Client: The target is a CdiI immunity protein domain-containing protein from Burkholderiaceae.

Target sequence: MNYGTYDNLEQLLMGRFHEDYSIYGNSIPELVHSYNMTPDERAAMLDEITRFELVNSDCLDIAFESLFGCDCDPTLWGHTTASFLDELKHLLRE

Starting nanobody, numbered sequentially like the target: EVQLLESGGGEVQPGGSLRLSCAASGFTDSTSSPSWYRQAPGKQREWVSHISSSGKTDYAESVKGRFTISRDNAKNTLYLQMSSLRAEDTAVYYCARRNRVGGRVVKVWGQGTLVTVKP

Predicted complex (target, then binder):
């Protein structure tokens, strides 16, 4: 099993997208900007998201729900899984 | 069978300190990131802190600077050192850890330990 493959993404979702997210803000940019990342962690997270999308390109929603669903539901933000991940990548490239 | 067992709760005066422990057993995923949550009477459970597999820590703003999360991998035990305690810290404290069952990741909870900060 690939449990450690997405460690940086897991930490972001667990730390900012849990049920008490509103203490950090009310939008995806606010939540992401409040999360401290080194340049290396930022780059690693971009790679993790890209790999996740590549590996799961025809089962993206089910795969995301299976790995991250206990902490994060993109539909609460008005997103599909794909659009949520695109938003994260956009923010990480800033 | 996976289990989480919290201990260390009790009554304390404002400004006091407590150290909570969470012993984990039966987990096969060494990369999971354990967390602390709390639930005050009449309120929803809220996240308090987590520590990553690499040791990166994060805290809710309301406890930052007062609480310290740590872990002892040899004992498979998670700690929360609480200091400068306030009445609003009164809650049942839970540890949580992710576990893989089949192809799914689920969150496992402990039974909770009560912390009471007397007014």
């Amino acid at each position: 099993m690939n449990y450690g493959t997405y460690d940086n993404l897991e930490q972001l979702l667990m730390g900012r997208f849990h049920e008490d997210y509103s203490i950090y803000g009310n939008s995806i940019p606010e939540l992401v900007h409040s999360y401290n990342m080194t340049p290396d962690e930022r780059a690693a997270m971009l790679d993790e998201i890209t790999r996740f999308e590549l590996v799961n390109s025809d089962c993206l929603d089910i795969a995301f729900e299976s790995l991250f669903g206990c902490d994060c539901d993109p539909t609460l933000w008005g997103h599909t899984t794909a659009s949520f991940l695109d938003e994260l990548k956009h923010l990480l490239r800033e | 069978e996976v289990q989480l067992l919290e201990s260390g709760g009790g009554e304390v005066q404002p400004g006091g300190s407590l150290r909570l422990s969470c012993a984990a057993s039966g987990f096969t995923d060494s990369t999971s990131s354990p967390s602390w949550y709390r639930q005050a009477p009449g309120k929803q459970r809220e996240w308090v802190s987590h520590i990553s597999s690499s040791g990166k820590t994060d805290y809710a703003e309301s406890v930052k600077g007062r609480f310290t999360i740590s872990r002892d991998n040899a004992k498979n035990t998670l700690y929360l050192q609480m200091s400068s305690l306030r009445a609003e810290d009164t809650a049942v404290y839970y540890c949580a850890r992710r576990n893989r069952v089949g192809g799914r990741v689920v969150k496992v909870w402990g039974q909770g330990t009560l912390v009471t900060v007397k007014p």

Consultant: All structures and binding changes here are computed predictions, not measurements.

Client: The first mutant is Ser33→Asn + Arg98→Thr + Gly102→Phe. Binder Ser33 hydrogen-bonds to target Gln11, Arg98 forms salt bridges with target Glu10 and Asp71, and both touch target Met14. Gly102 has no steady partner. Is this predicted to strengthen or weaken binding?

Consultant: To weaken it, and no reliable pose emerges. Threonine is short and neutral, so losing the salt bridges is a plausible cause, though the substitutions cannot be separated.

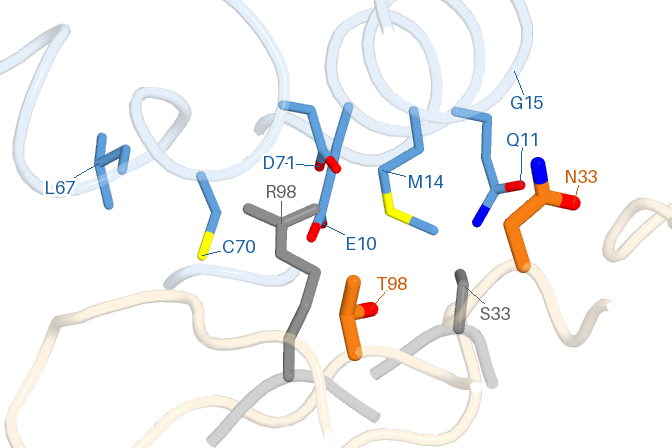
Arg98→Thr and Ser33→Asn near target Glu10, Gln11, Met14 and Asp71, with old side chains gray, new ones orange and target residues blue. In every panel, a dashed line is a polar contact in that particular model; the description keeps to bonds found in a majority of the models.

Client: In Lys56→Tyr + Gly102→Leu + Gly103→Thr, the original lysine pairs with target Glu41 and bonds to the Asn36 backbone, while binder Gly103 grazes target Ser66. Is predicted binding worse than for the starting design?

Consultant: Yes, worse, and its placement is uncertain. Losing the charge may hurt, as may replacing two flexible glycines in the binder's CDR3 loop.

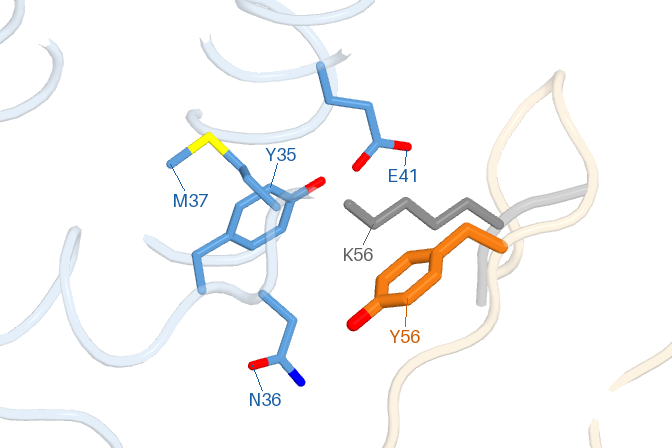
Lys56→Tyr beside target Tyr35, Asn36 and Glu41.

Client: What is the expected effect of His50→Tyr + Asp58→Gly? In CDR2, the histidine bonds to target Gln11 and touches Met14, and the aspartate pairs with target Arg16.

Consultant: It is expected to diminish binding. There is no dependable pose to interpret, but two polar contacts are at risk together. The starting design remains the running best.

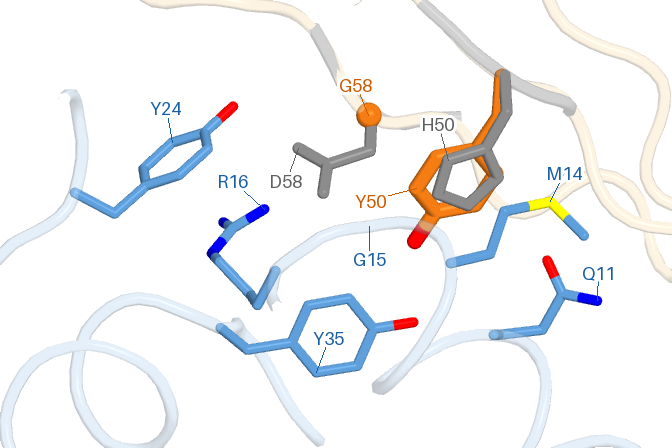
His50→Tyr and Asp58→Gly with target Gln11, Met14 and Arg16.

Client: I'm tempted to drop Arg98→Lys + Val105→Asn. The arginine bridges target Glu10 and Asp71; the valine, also in CDR3, rests on target Leu67 and bonds backbone to backbone with Ser66. Would I miss a better binder?

Consultant: Yes, keep it: predicted binding improves, making it the running best. The pose shifts, Lys98 retains both salt bridges, and Asn105 preserves valine's contacts while adding a hydrogen bond to the target's Leu67 backbone, previously Arg98's partner. That division of work may help, but neither substitution can take sole credit.

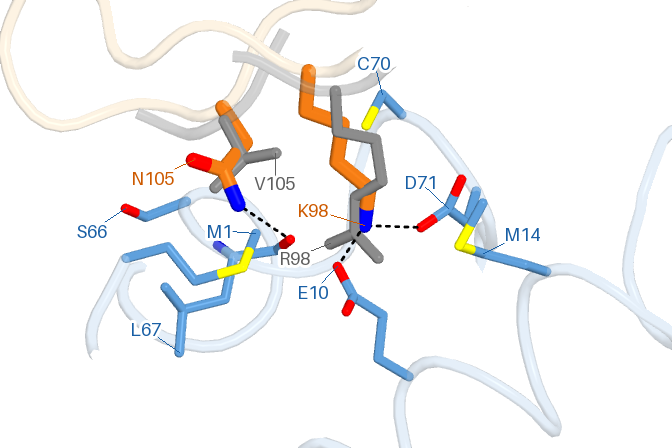
Arg98→Lys and Val105→Asn among target Glu10, Ser66, Leu67 and Asp71.

Client: Binder Ser53, in CDR2, hydrogen-bonds to target Asp7 through both backbone and side chain. Is Ser53→Ile a help, a hindrance or neither?

Consultant: Neither, really, by prediction, so it is not carried forward. Isoleucine keeps the backbone bond and leans against Asp7, which gains a bond from the binder's Ser54 backbone. These contacts may offset the lost hydroxyl.

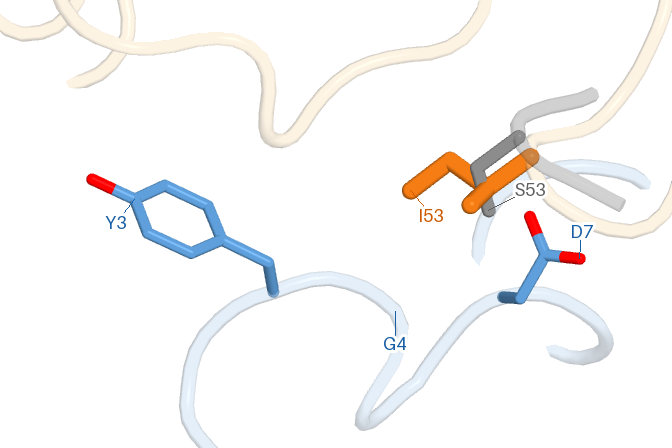
Ser53→Ile near target Tyr3, Gly4 and Asp7.

Client: Does Ser54→Asp + Lys56→Gln + Lys98→Arg strengthen or weaken predicted binding? Ser54 brushes target Asp7, Lys56 pairs with target Glu41, and Lys98 with target Glu10 and Asp71.

Consultant: It weakens it greatly, leaving no trustworthy pose. Arginine fits position 98 in the starting design, so I suspect CDR2, which gains an acid and loses a base beside acidic target residues.

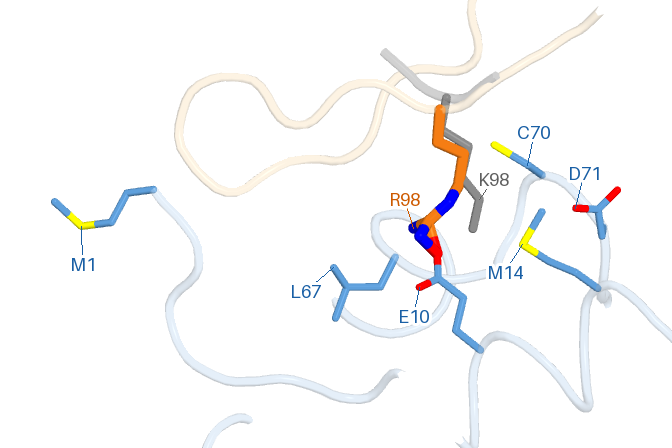
Lys98→Arg with target Glu10, Met14, Cys70 and Asp71.

Client: Is Thr31→Ser + Ser53→Arg + Asp58→Gly predicted to bind worse than the running best? Thr31, in CDR1, skims target Tyr3, Ser53 bonds to target Asp7, and Asp58 pairs with target Arg16.

Consultant: Yes, worse. Ser31 behaves much like threonine, but Arg53 finds no steady partner and Gly58 cannot form the salt bridge. Binder framework residues Tyr37 and Gln44 gain contacts, apparently too little to compensate.

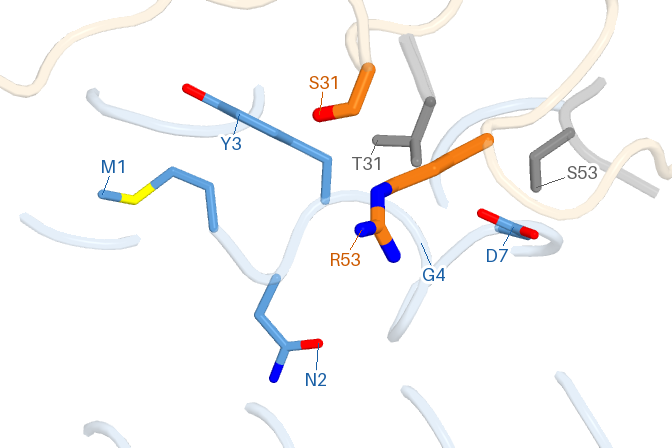
Ser53→Arg and Thr31→Ser near target Tyr3 and Asp7.

Client: What should I expect from Ser54→Thr + Asp58→Tyr + Tyr59→Phe? Asp58 has its bridge to target Arg16, while Ser54 and Tyr59 only graze target Asp7 and Tyr24, respectively.

Consultant: Expect sharply diminished binding, with no convincing placement. Trading a salt bridge for a bulky ring may be responsible, but the other substitutions could contribute.

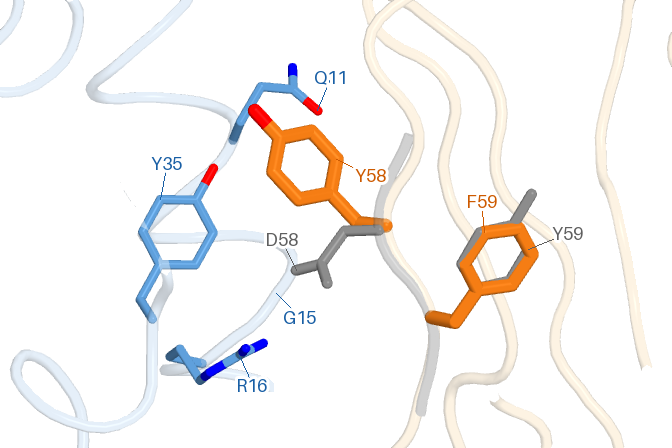
Asp58→Tyr and Tyr59→Phe beside target Gln11, Arg16 and Tyr35.

Client: Would dropping His50→Tyr + Thr57→Leu mean missing a better binder? His50 bonds to target Gln11 and lies against Gln11 and Met14; Thr57, also in CDR2, has no lasting contact.

Consultant: No, drop it; predicted binding declines. Tyr50 keeps the packing without the hydrogen bond, binder Ser33 also loses its bond to Gln11, and Leu57 stays unengaged. Here the larger ring seems to find no polar partner.

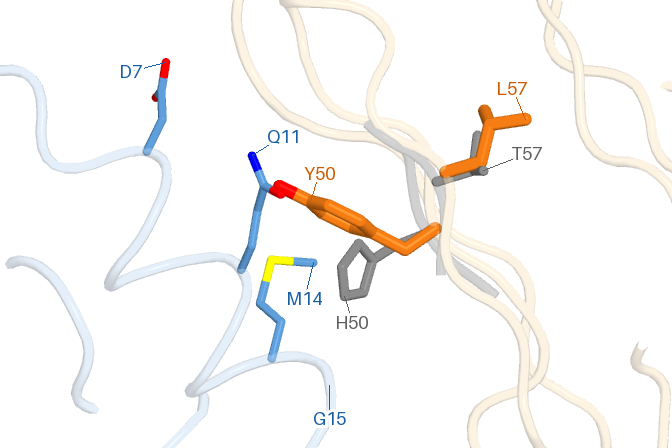
His50→Tyr and Thr57→Leu with target Asp7, Gln11 and Met14.

Client: And your verdict on His50→Tyr alone, altering that same contact with target Gln11 and Met14?

Consultant: A large predicted hindrance, with no settled pose. In this background the position apparently accommodates histidine much better than the longer tyrosine.

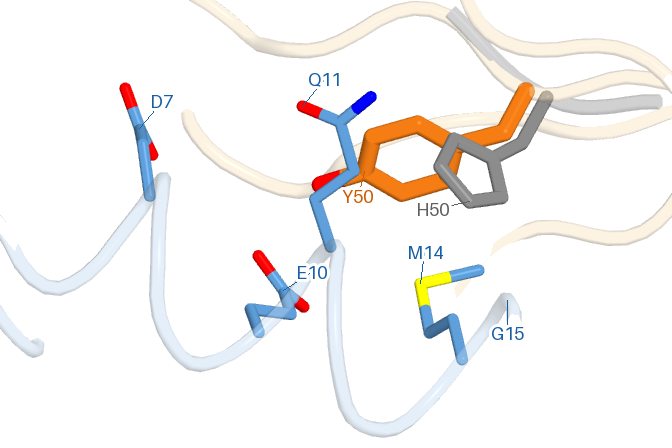
His50→Tyr near target Glu10, Gln11 and Met14.

Client: Is Lys98→Asn + Lys107→Thr predicted to strengthen or weaken binding? Both CDR3 lysines pair with target Asp71, and Lys98 also reaches target Glu10, Met14 and Cys70.

Consultant: To weaken it severely, and the binder cannot be placed with confidence. Short neutral side chains cannot replace those salt bridges, suggesting that this acidic patch needs positive charge, though each lysine's share is unresolved.

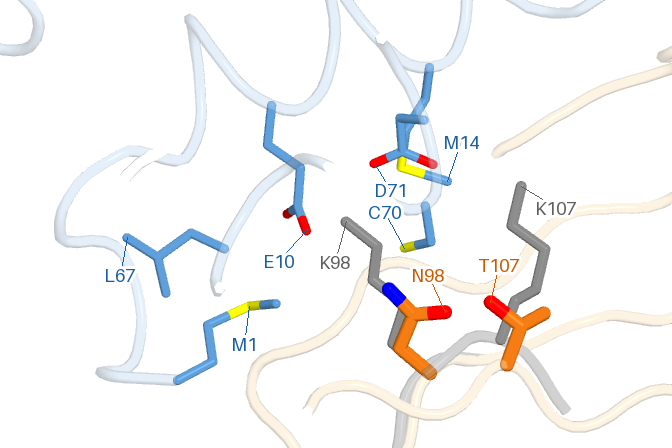
Lys98→Asn and Lys107→Thr with target Glu10, Cys70 and Asp71.

Client: Is Pro34→Ala + His50→Tyr + Thr57→Leu worse than the running best? Pro34, in CDR1, and Thr57 make no steady target contact; His50 sits on target Gln11 and Met14.

Consultant: No, it is predicted to bind far better, and all three substitutions join the running best. Tyr50 now hydrogen-bonds to target Glu10 and the Asp7 backbone while nestling against Glu10, Gln11 and Met14. Binder Tyr37 bonds to the target's Met14 backbone, and binder Gln44 meets target Asp20 and Ser22.

Only Ala34 separates this mutant from the unfavorable His50→Tyr + Thr57→Leu, yet it scarcely reaches target Met14. Removing the rigid proline may let the backbone adjust so that tyrosine finds its partners. Leu57 still has no steady contact, and its contribution is unclear.

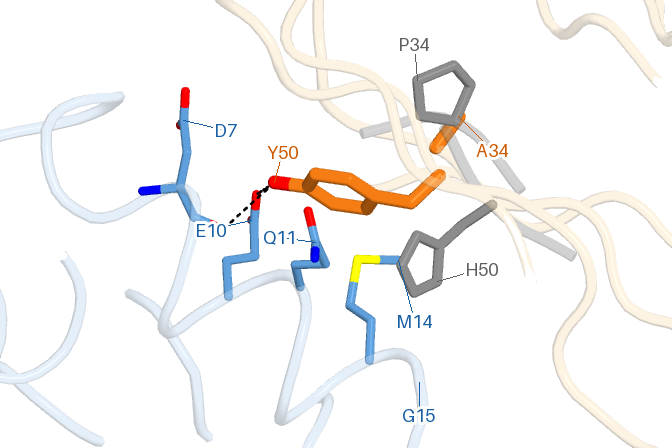
His50→Tyr and Pro34→Ala among target Asp7, Glu10, Gln11 and Met14.

Client: Binder Asp58 now hydrogen-bonds to target Gln11 and Tyr35 and lies near target Glu41. What is the expected effect of Asp58→Gly?

Consultant: It is expected to enhance binding, and it is carried forward. Gly58 only brushes Gln11, and the binder's Arg45 backbone gains a bond to target Asp20. Relief of repulsion from Glu41 probably outweighs the lost hydrogen bonds. The earlier mutants containing Gly58 carry other substitutions and start from designs where Asp58 pairs with target Arg16, which may explain their different outcomes.

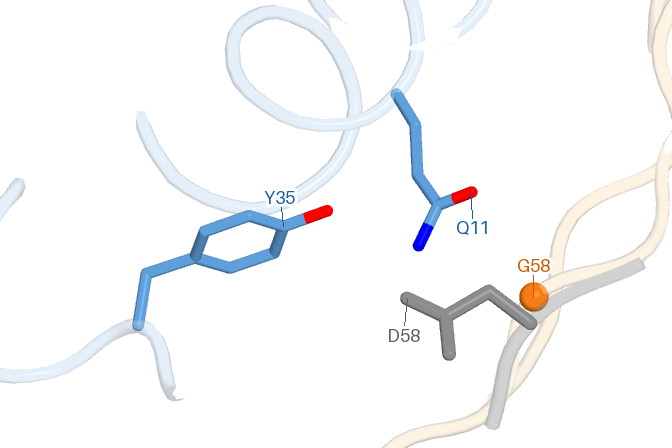
Asp58→Gly beside target Gln11 and Tyr35.

Client: I might drop Ser52→Arg + Gly103→Lys. Ser52 bonds to target Asp7, and the Gly103 backbone to target Ser66. Would I lose a better binder?

Consultant: No, drop it; modelled binding falls steeply. The binder adopts a different pose, with Arg52 pairing with target Glu19 and Asp73 and Lys103 left without a steady partner. The new salt bridges apparently cannot repay the loss of the previous fit.

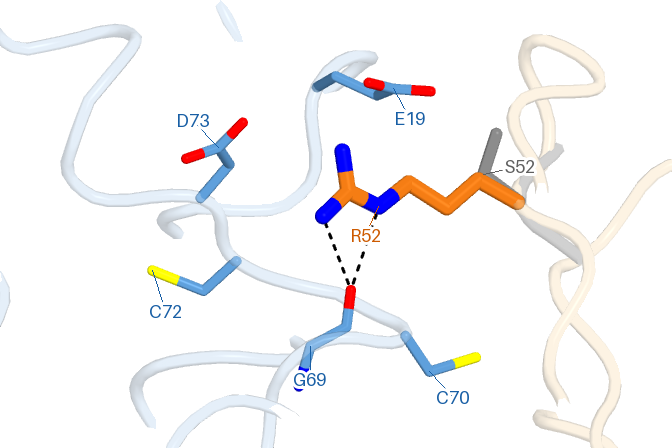
Ser52→Arg with target Glu19, Gly69 and Asp73.

Client: Is Tyr50→Asn + Gly58→His + Val106→Met a help or a hindrance? Tyr50 bonds to target Asp7 and Glu10, while Gly58 and Val106 lightly touch target Gln11 and Cys70, respectively.

Consultant: A major hindrance, by prediction. Asn50 bonds to target Gln11 and touches Met14 but loses tyrosine's hydrogen bonds. His58 presses on Gln11, Met106 remains peripheral, and binder Arg45 loses its backbone bond to target Asp20. Both the shorter reach at 50 and the added bulk at 58 could matter.

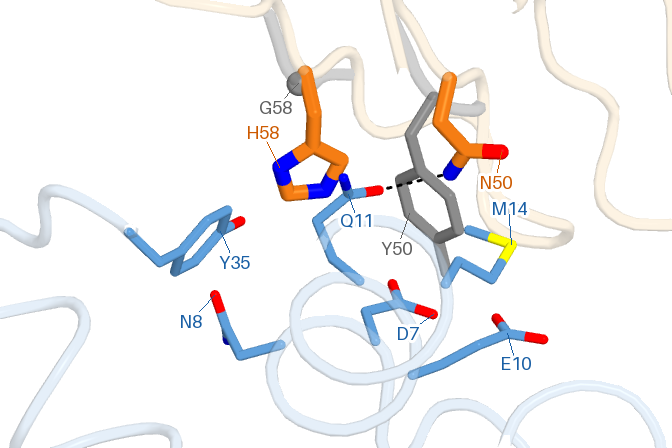
Tyr50→Asn and Gly58→His near target Asp7, Glu10, Gln11 and Met14.

Client: Does Ser52→Ile + Tyr59→Gly strengthen or weaken predicted binding? The serine bonds to target Asp7; the tyrosine now grazes target Gln11.

Consultant: It weakens it substantially. Ile52 touches Asp7 without a hydrogen bond, and binder Gln44, Arg45 and Trp47 each lose a contact. A hydrophobic side chain probably suits the aspartate poorly, and glycine at 59 may loosen the neighboring framework.

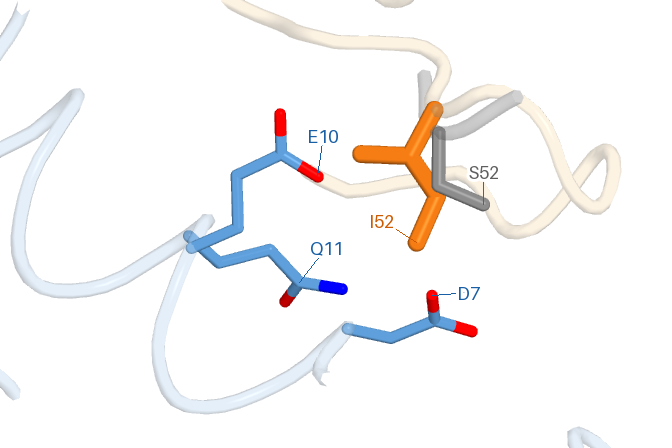
Ser52→Ile beside target Asp7, Glu10 and Gln11.

Client: Is Ser35→Leu + Gly103→Asp worse than the running best? Ser35, in CDR1, just reaches target Met14, and the Gly103 backbone bonds to target Ser66.

Consultant: Yes, predicted binding is worse. Leu35 settles against Met14 while binder Tyr50 loses that contact, suggesting competition for space. Asp103 keeps the backbone bond, but binder Arg104 and Asn105 lose packing against target Ser66 and Leu67. Either substitution could be responsible.

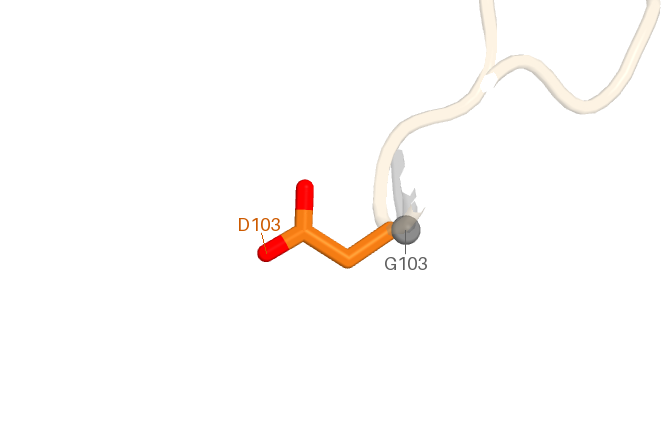
The binder's Gly103→Asp substitution in close-up.

Client: Which design comes out best overall?

Consultant: The one carrying Pro34→Ala + His50→Tyr + Thr57→Leu + Asp58→Gly + Arg98→Lys + Val105→Asn. It is predicted to bind far better than the start, with a confidently modelled interface.

Its sequence is: EVQLLESGGGEVQPGGSLRLSCAASGFTDSTSSASWYRQAPGKQREWVSYISSSGKLGYAESVKGRFTISRDNAKNTLYLQMSSLRAEDTAVYYCARKNRVGGRNVKVWGQGTLVTVKP

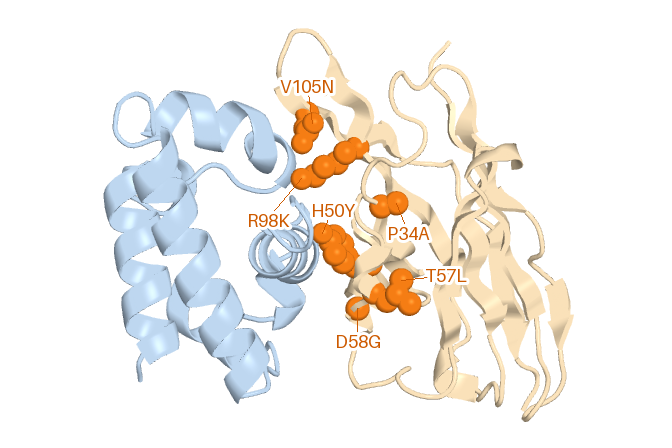
The whole final complex, with the target pale blue, the binder pale orange and side chains that differ from the start as orange spheres.

Client: So what does this target want from a binder?

Consultant: The predictions favor long, positive CDR3 side chains facing its acids: Lys98 at target Glu10 and Asp71, Lys107 at target Glu19 and Asp71, and Arg104 at target Glu65. Alongside them, Asn105 supplies an amide for the target's Leu67 backbone.

In CDR2 they favor Tyr50 against target Glu10, Gln11 and Met14, but only with Ala34 among these mutants. They also favor small, polar Ser52 beside target Asp7, and glycine at 58 once that position lies near target Glu41. Framework residues Tyr37, Gln44, Arg45 and Trp47 extend the interface toward target His18, Asp20 and Tyr24.

They discourage neutralizing the CDR3 lysines and, less certainly because those substitutions come in combinations, removing the charge at binder position 56 or enlarging positions 35, 52 and 103. A substitution that is unfavorable in one background can deserve another look once its neighbors change.